The target is 8-oxo-dGTP diphosphatase from Flammeovirga.

Target sequence: MKPIQVVAAVIIDDQQRLLITQRPLHKSQGGLWEFPGGKVENSESNEEALVREIKEELSVTITVGEFIDSCQHDYGNIVIELIAYFSKVKEGSIQLNEHIDMQWISVEELEQYEWAPADVPIVDKIKENLETKLEIK

Starting nanobody, numbered sequentially along the chain: QVQLVESGGGLVQSGDSLRLSCTASGRDIFFMAMGWYRQAPGKRRELVADILILGRKIYADSVKGRFTISRDNTKDTVYLQMNSLKPEDTAVYYCNAGQSFGDNEYWGKGTQVTVSS

Predicted structure:
């Protein structure tokens, strides 16, 4: 069975913090934290889907930046592919239309939150890359 | 494509301060790490300071406490404030921008900093 493609935005502000959002308590994985996003529709690119989903969920328009990673997660009856990008708010003010909470956090705070299982590999990727040692280029 | 233009270099005396600027143009610059490297004649190019996409700052040991990197994303500009300059800081200083996870990186043409005794 083909994985369902889900895009996620790691939204960064001008203070270089990242946005995390909390799933509704009555839904699957309720109360866990995630990067906002949603399913890719048949005719969309990943970037188009991400812009659409963030507008729906947070009422803002984003600029989609660098691809971070793509990770599969098996929920049993369904396999998803979570495809994550760095992003920035281009215009608008964030409103929580679906999520119950949000936080702007520093990268050092990532471990303080309980993450939805599909998001954990993306969290790990971000942490790993930002611990890069000083190198001669 | 990304282009980087450095400015602010010059000749100063030991103990002086100098501020370098690097202005970037191009798509996706906001999402790139930016930093400064330097190369003295006959030496390898070395990292001076980096500022990563999520705000972590990295400094070479030789400049810690004297140099400060900062970034103004509204102007796509990164700065290097260099205090308490020493003759060994004499070098061409290059601006660098690079992807966090990919291999693309870009270099400026450099600006000369010369510190006399």
């Amino acid at each position: 069975m083909k994985p369902i493609q889900v895009v996620a935005a790691v939204i960064i502000d001008d203070q270089q913090r990242l946005l995390i959002t909390q799933r509704p308590l009555h839904k699957s994985q309720g109360g866990l934290w995630e990067f906002p996003g949603g399913k890719v529709e048949n005719s969309e690119s990943n970037e188009e889907a991400l812009v659409r989903e963030i507008k729906e969920e947070l009422s803002v328009t984003i600029t989609v930046g660098e691809f971070i990673d793509s990770c599969q997660h098996d929920y049993g009856n369904i396999v998803i592919e979570l495809i994550a990008y760095f992003s920035k708010v281009k215009e608008g003010s964030i409103q929580l239309n679906e999520h119950i909470d949000m936080q702007w956090i520093s990268v050092e705070e990532l471990e303080q939150y309980e993450w939805a299982p599909a998001d954990v590999p993306i969290v790990d990727k971000i942490k790993e890359n930002l611990e890069t040692k000083l190198e001669i280029k | 494509q990304v282009q980087l233009v450095e400015s602010g270099g010059g000749l100063v005396q030991s103990g002086d301060s100098l501020r370098l600027s690097c202005t970037a143009s191009g798509r996706d610059i906001f999402f790139m790490a930016m930093g400064w490297y330097r190369q003295a004649p006959g030496k390898r190019r070395e990292l001076v300071a980096d500022i990563l996409i999520l705000g972590r700052k990295i400094y070479a040991d030789s400049v810690k406490g004297r140099f400060t990197i900062s970034r103004d994303n509204t102007k796509d500009t990164v700065y290097l404030q260099m205090n308490s300059l020493k003759p060994e800081d004499t070098a061409v200083y290059y601006c660098n921008a690079g992807q966090s996870f990919g291999d693309n990186e870009y270099w400026g043409k450099g600006t000369q900093v010369t510190v006399s005794s």

All structures and outcomes here are computed predictions, and none comes from an experiment.

The first trial makes two changes to the binder, I29->V in CDR1 and I53->L in CDR2. I29 has no consistent contact with the target, while I53 rests against the target's I12 and F86. What the pair does, basically, is boost predicted binding, and both changes enter the working design. V29 also stays off the target. L53 keeps F86 and forms a backbone hydrogen bond to the target's Q16, and the binder's framework N73 gains a hydrogen bond to the backbone of target D14. Leucine may seat CDR2 better, but the trial does not separate the two changes.

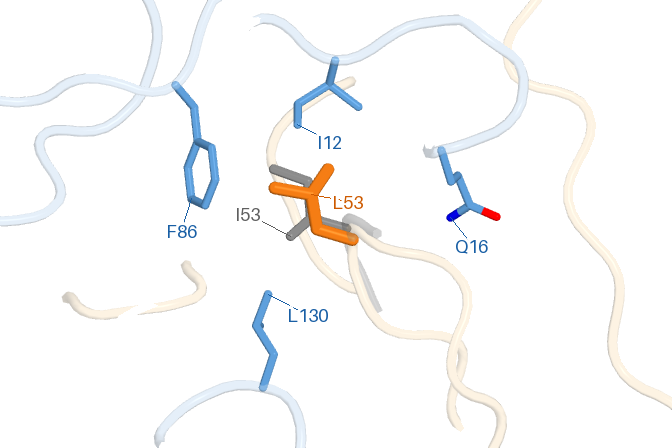
I53->L beside target I12, Q16, F86 and L130, with the old side chain in gray, the new one in orange and the target's residues in blue. Throughout, dashed lines are the polar contacts of just the one model drawn; the discussion ignores those that don't recur across predictions.

Next is Q99->E in CDR3, where the glutamine lies against the target's E66. With this change in place, the binder is predicted to bind worse, so Q99 stays. E99 still touches E66 but now brings a negative charge close to it. Repulsion between the carboxylates is the likely cost.

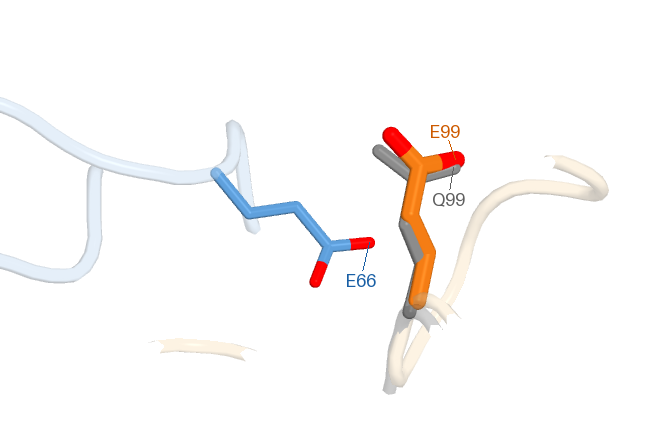
Q99->E beside target E66.

The third trial combines L54->F in CDR2 with S100->F in CDR3. L54 sits among the target's I12, L18, V107 and L130, and S100 makes backbone hydrogen bonds to target E66, N129 and K133. After these changes, the binder shows a gain in predicted affinity over the working design, and both are carried forward. F54 contacts the target's I12, L18, F86, V107 and I126, with a backbone hydrogen bond to Q16. F100 keeps the bonds to E66 and K133 and adds packing against F86, N129 and L130. The rings probably fill this largely hydrophobic surface more completely, though their separate shares are unknown.

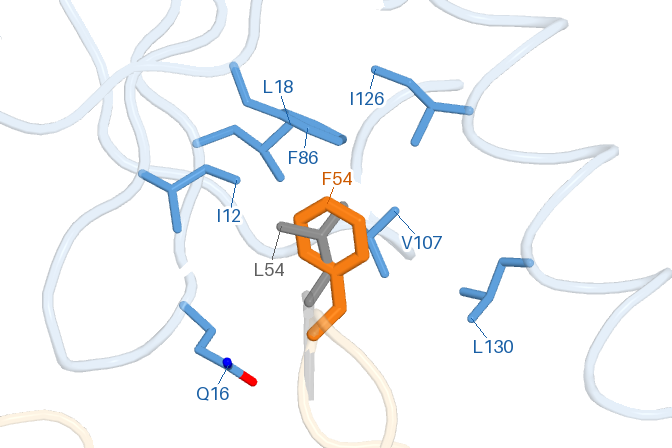
L54->F among target I12, Q16, L18, F86, V107, I126 and L130.

L52->H alters a CDR2 leucine that leans on the target's helical L130 and L134. What it produces is much weaker predicted binding, and the leucine is kept. H52 touches L130 but loses L134, and the binder's F54 loses its backbone bond to target Q16. A polar, flat imidazole is probably a poor partner for these leucines.

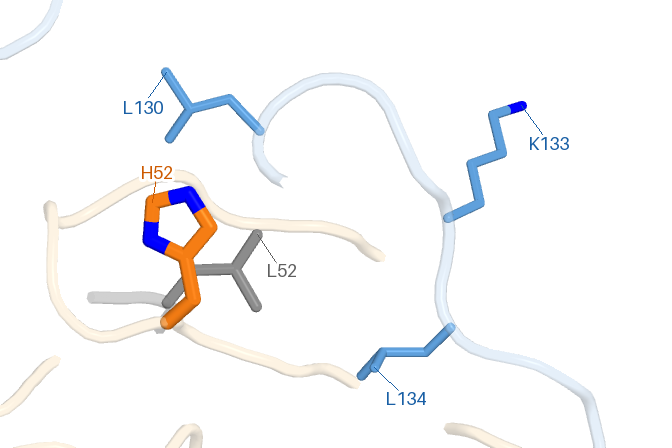
L52->H near target L130, K133 and L134.

M32->S changes a CDR1 residue that has no stable contact with the target. Its effect is to reduce predicted binding sharply, and it is dropped. The prediction no longer places the binder reliably on the target. Contacts do not explain this, although the methionine may support the loops from within the nanobody.

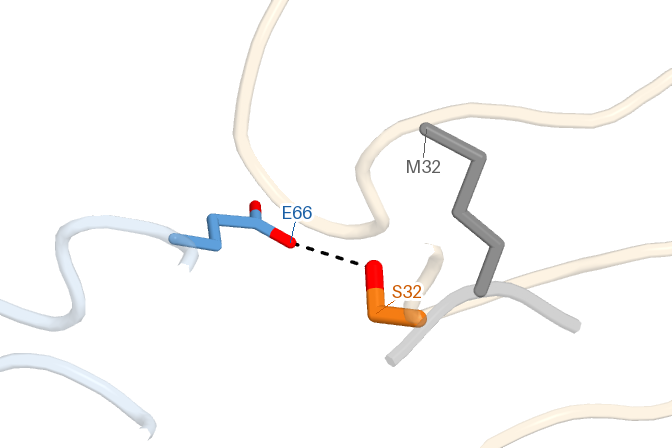
M32->S, with target E66 drawn.

The following trial is D28->T, also in CDR1, where the aspartate touches the target's G65. With threonine there, the binder is expected to bind far worse, so D28 remains. T28 leaves G65 and only grazes target K88, while the binder's F54 slips off target I126. The local loss seems small for so large an effect, and the aspartate may also help shape the loop.

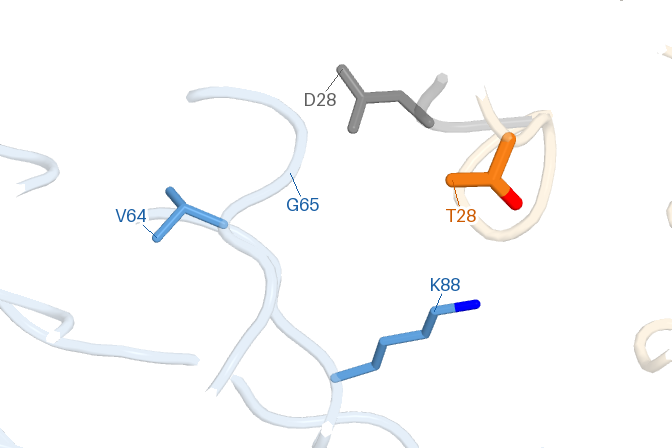
D28->T near target V64, G65 and K88.

D50->N in CDR2 is tried together with F100->D in CDR3. D50 forms a salt bridge with the target's K137. F100 packs against target F86, N129 and L130, and its backbone bonds to E66 and K133. After the two changes, the binder shows a large loss in predicted affinity, and neither is kept. No dependable bound arrangement emerges. The pair removes a salt bridge and puts a charge where a ring covered hydrophobic surface, and either could contribute.

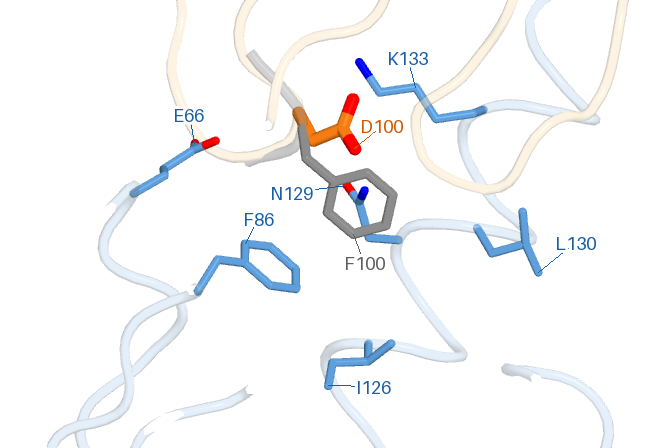
F100->D, with target E66, F86, I126, N129, L130 and K133 drawn.

Another double trial pairs F54->Y with F101->H. F54 lies among the target's I12, L18, F86, V107 and I126, and its backbone bonds to Q16. F101, in CDR3, bonds through its backbone to target E66 and packs against E66, I68, F86, K125, I126 and N129. The result is much weaker predicted binding, and the working design is unchanged. Y54 gains a hydrogen bond to target N129 but loses I12 and Q16. H101 trades its broad packing for hydrogen bonds to the backbone of target F67 and I68. The new polar contacts apparently cannot replace the lost packing, though neither change is isolated here.

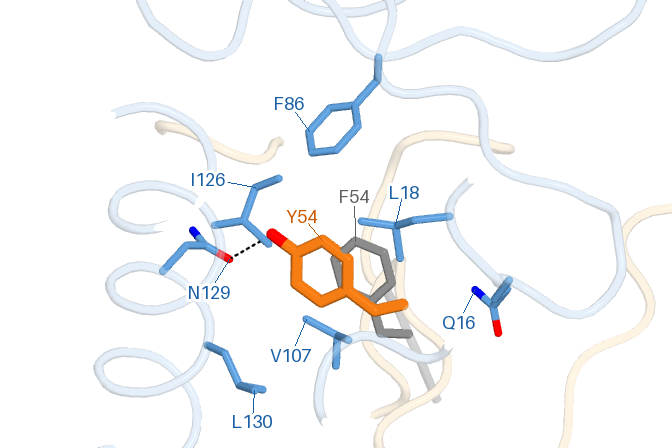
F54->Y among target Q16, L18, F86, V107, I126, N129 and L130.

F31->S replaces a CDR1 ring that spans the target's I12, G65, F86, S87 and K88. What this change does is improve predicted binding, and it joins the working design. S31 touches only F86, but the binder's neighboring F30 now takes over target G65, F86 and S87. The adjacent rings may have been competing for one patch, so that a small residue at 31 lets F30 settle onto it.

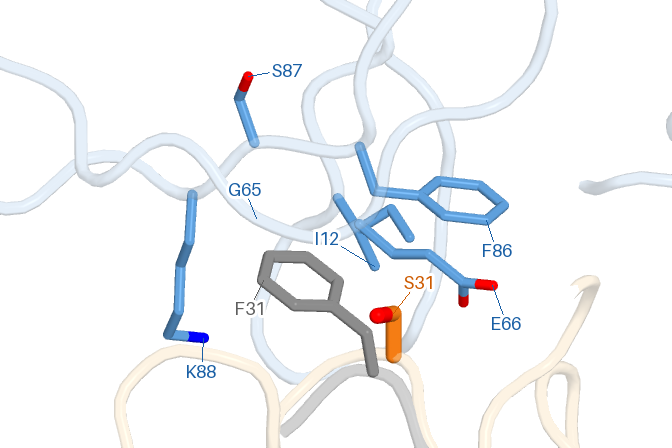
F31->S near target I12, G65, E66, F86, S87 and K88.

S31->V revisits that position, where the serine touches the target's F86. With valine in place, the binder is predicted to bind worse, so serine stays. V31 also touches F86, and the contacts show no reason for the difference. Since serine outperforms both phenylalanine and valine, the site seems to prefer a small, polar side chain.

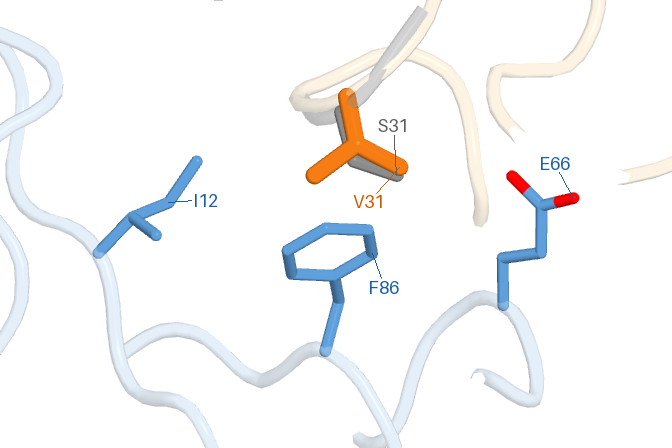
S31->V near target I12, E66 and F86.

F101->Y adds a hydroxyl to the CDR3 ring that contacts the target's E66, I68, F86, K125, I126 and N129. After this change, predicted affinity falls below that of the working design, and F101 is retained. Y101 keeps the backbone bond to E66 and most of the packing, but loses I126. The hydroxyl finds no hydrogen-bond partner on the target and may nudge the ring out of its best position.

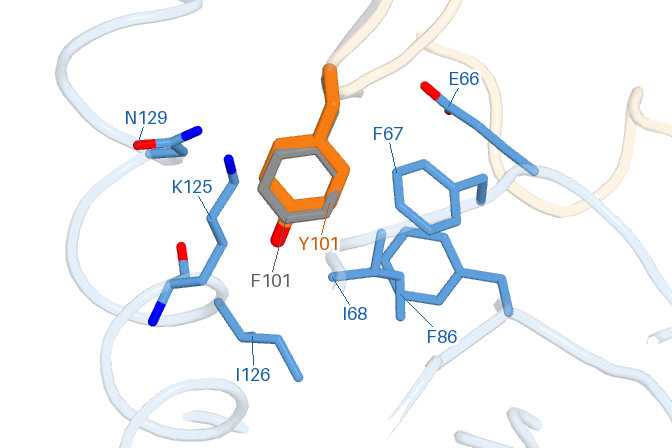
F101->Y among target E66, F67, I68, F86, K125, I126 and N129.

R27->F changes a CDR1 arginine that forms a salt bridge with the target's E47 and a hydrogen bond to the backbone of target V64. What it produces is weaker predicted binding, and it is set aside. F27 makes no lasting contact, and the binder's D28 and F30 lose target G65 and I12, respectively. The arginine probably anchors this end of the loop through polar interactions that a phenyl ring cannot make.

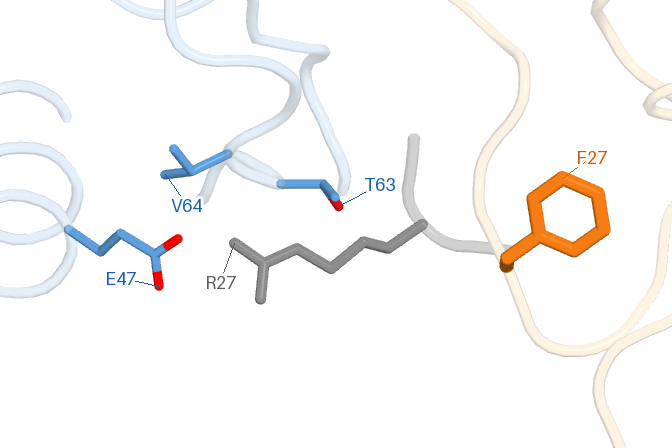
R27->F near target E47, T63 and V64.

The next trial combines F30->L with Q99->E. F30 covers the target's I12, G65, F86, S87 and K88, while Q99 touches target E66 and makes a backbone bond to K133. Together they cut predicted binding steeply, and both are discarded. L30 keeps I12 and K88 and gains a backbone bond to target Q16, but gives up the rest of the patch. E99 again sits near the like charge of E66. The binder's D28 gains a salt bridge with target K88, while its R27 loses E47 and V64. Q99->E was already unfavorable alone, so the loss cannot be assigned wholly to the smaller side chain at 30.

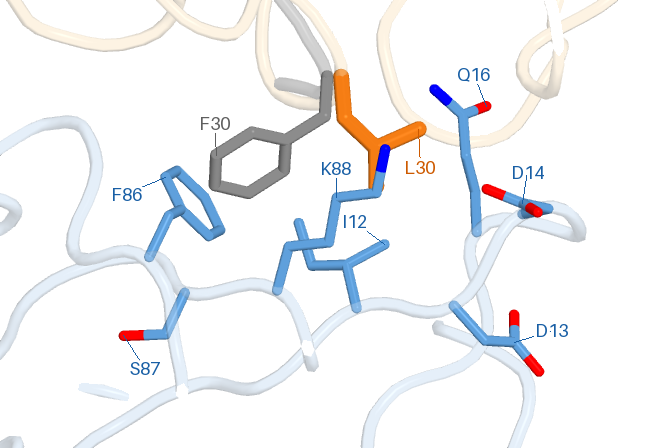
F30->L near target I12, D13, D14, Q16, F86, S87 and K88.

L53->I restores the starting residue at a CDR2 position where leucine now touches the target's I12, Q16 and F86. With isoleucine back, the binder is expected to bind far worse, so L53 stays. I53 keeps I12 and F86 and makes a backbone bond to Q16, but the binder's F54 and N73 both lose their contacts with that glutamine. Branching next to the backbone may shift the loop. This suggests that I53->L contributed to the gain in the first trial, although the surrounding residues now differ.

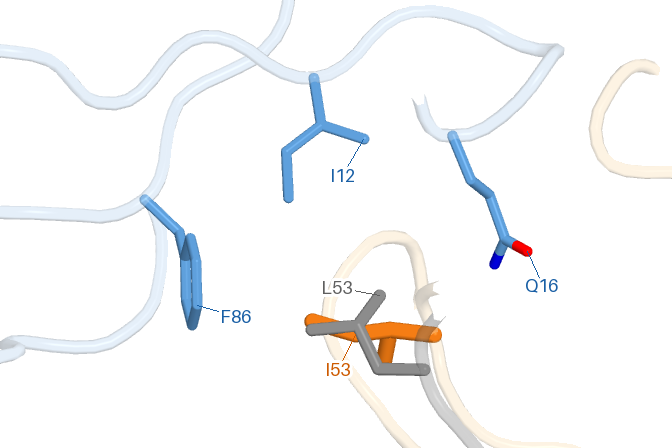
L53->I beside target I12, Q16 and F86.

F100->V shrinks the CDR3 residue that packs against the target's F86, N129 and L130 and has backbone bonds to E66 and N129. After this change, the binder shows a loss in predicted affinity, and the phenylalanine is kept. V100 retains only the bond to E66. Valine is hydrophobic too, but is probably too short to span the gap between the target's strand and helix.

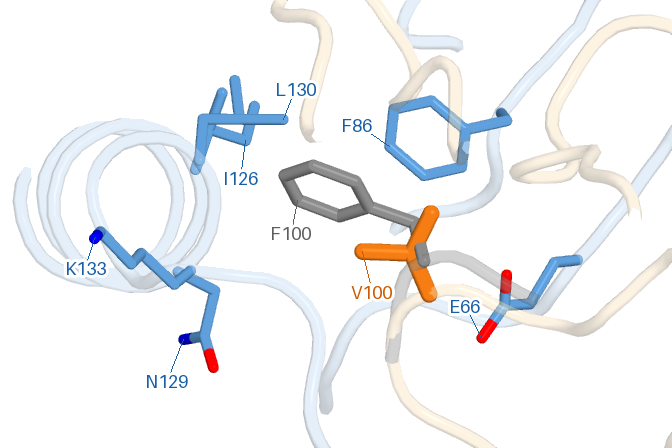
F100->V near target E66, F86, I126, N129, L130 and K133.

G98->E puts a side chain on a CDR3 position with no regular target contact. What it produces is tighter predicted binding, and it becomes part of the working design. E98 forms salt bridges with the target's K133 and K137, which seem to outweigh the loss of the backbone bond between binder Q99 and K133. The contrast with Q99->E shows how local charge preferences can be: position 98 reaches lysines, whereas position 99 faces a glutamate.

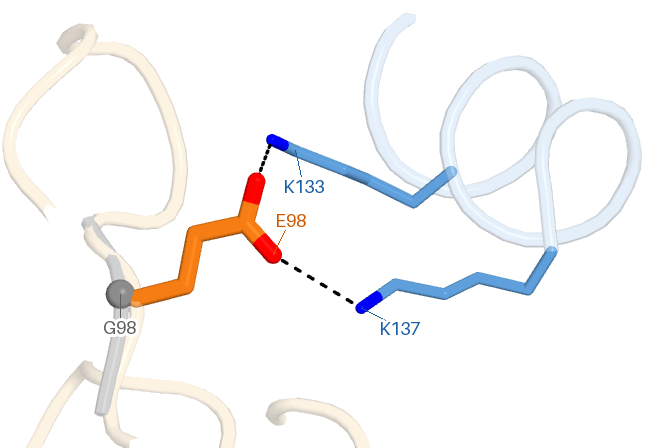
G98->E beside target K133 and K137.

D50->W replaces the CDR2 aspartate that touches the target's K137 and forms a salt bridge with it. The change leaves predicted binding about where it was, and the working design keeps D50. W50 lies against target K133 and K137, and the binder's L52 and I58 pick up target L130 and L134, respectively. The added packing may offset the lost salt bridge, particularly with the binder's E98 available to pair with the lysines.

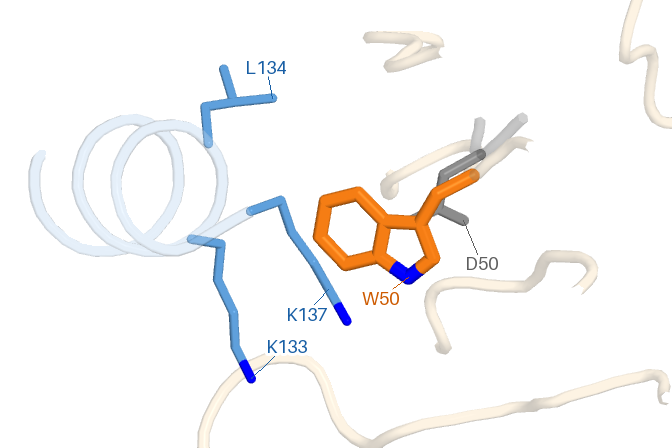
D50->W near target K133, L134 and K137.

F101->G and G102->L are tried together in CDR3. Both old residues make backbone hydrogen bonds to the target's E66, and F101 also packs against E66, I68, F86, K125, I126 and N129. With these changes in place, the binder is predicted to bind far worse, and neither is adopted. G101 only brushes N129, L102 has no persistent contact, and both bonds to E66 disappear. Losing the ring and losing glycine's flexibility at 102 could each disrupt the loop.

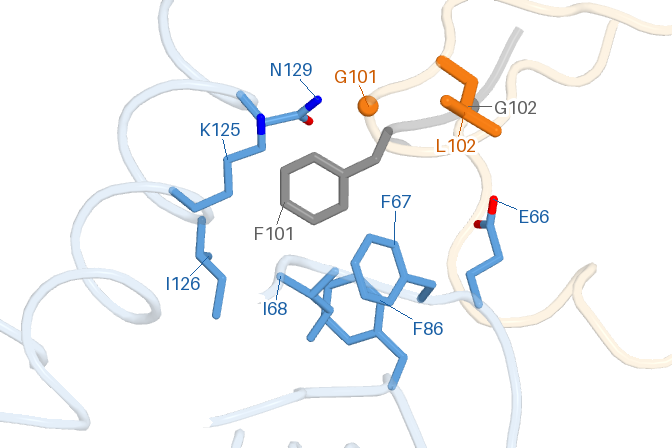
F101->G and G102->L near target E66, F67, I68, F86, K125, I126 and N129.

The best design overall carries I29->V, F31->S, I53->L, L54->F, G98->E and S100->F. It is predicted to bind far better than the starting nanobody, and its interface is modelled with confidence.

Final sequence: QVQLVESGGGLVQSGDSLRLSCTASGRDVFSMAMGWYRQAPGKRRELVADILLFGRKIYADSVKGRFTISRDNTKDTVYLQMNSLKPEDTAVYYCNAEQFFGDNEYWGKGTQVTVSS

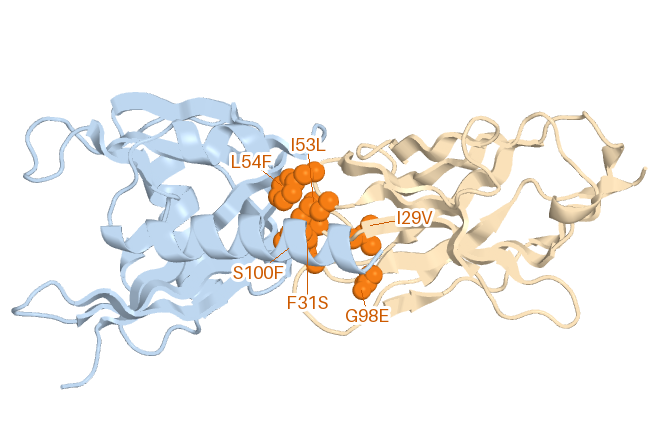
The whole final complex, with the target in pale blue, the binder in pale orange and the side chains that differ from the start as orange spheres.

The predictions favor a binder that covers the hydrophobic surface around the target's I12, L18, F86, V107, I126 and L130. Phenylalanines at binder positions 30, 54, 100 and 101 carry much of that packing, with direct single-change support at 100 and 101. Leucine suits position 52, against the target's helix, and position 53, beside Q16. A small serine at 31 appears to leave room for F30.

Around this core, the predictions favor matched polar contacts: binder R27 with target E47, binder E98 with target K133 and K137, and the backbone of binder residues 100 to 102 with target E66. Position 50 accepts either aspartate or tryptophan. The binder's D28 and M32 are best retained, even though their contacts do little to explain why. The changes to avoid are a negative charge at 99, isoleucine at 53, larger hydrophobic residues at 31, and smaller or more polar replacements for the side chains that form the hydrophobic core.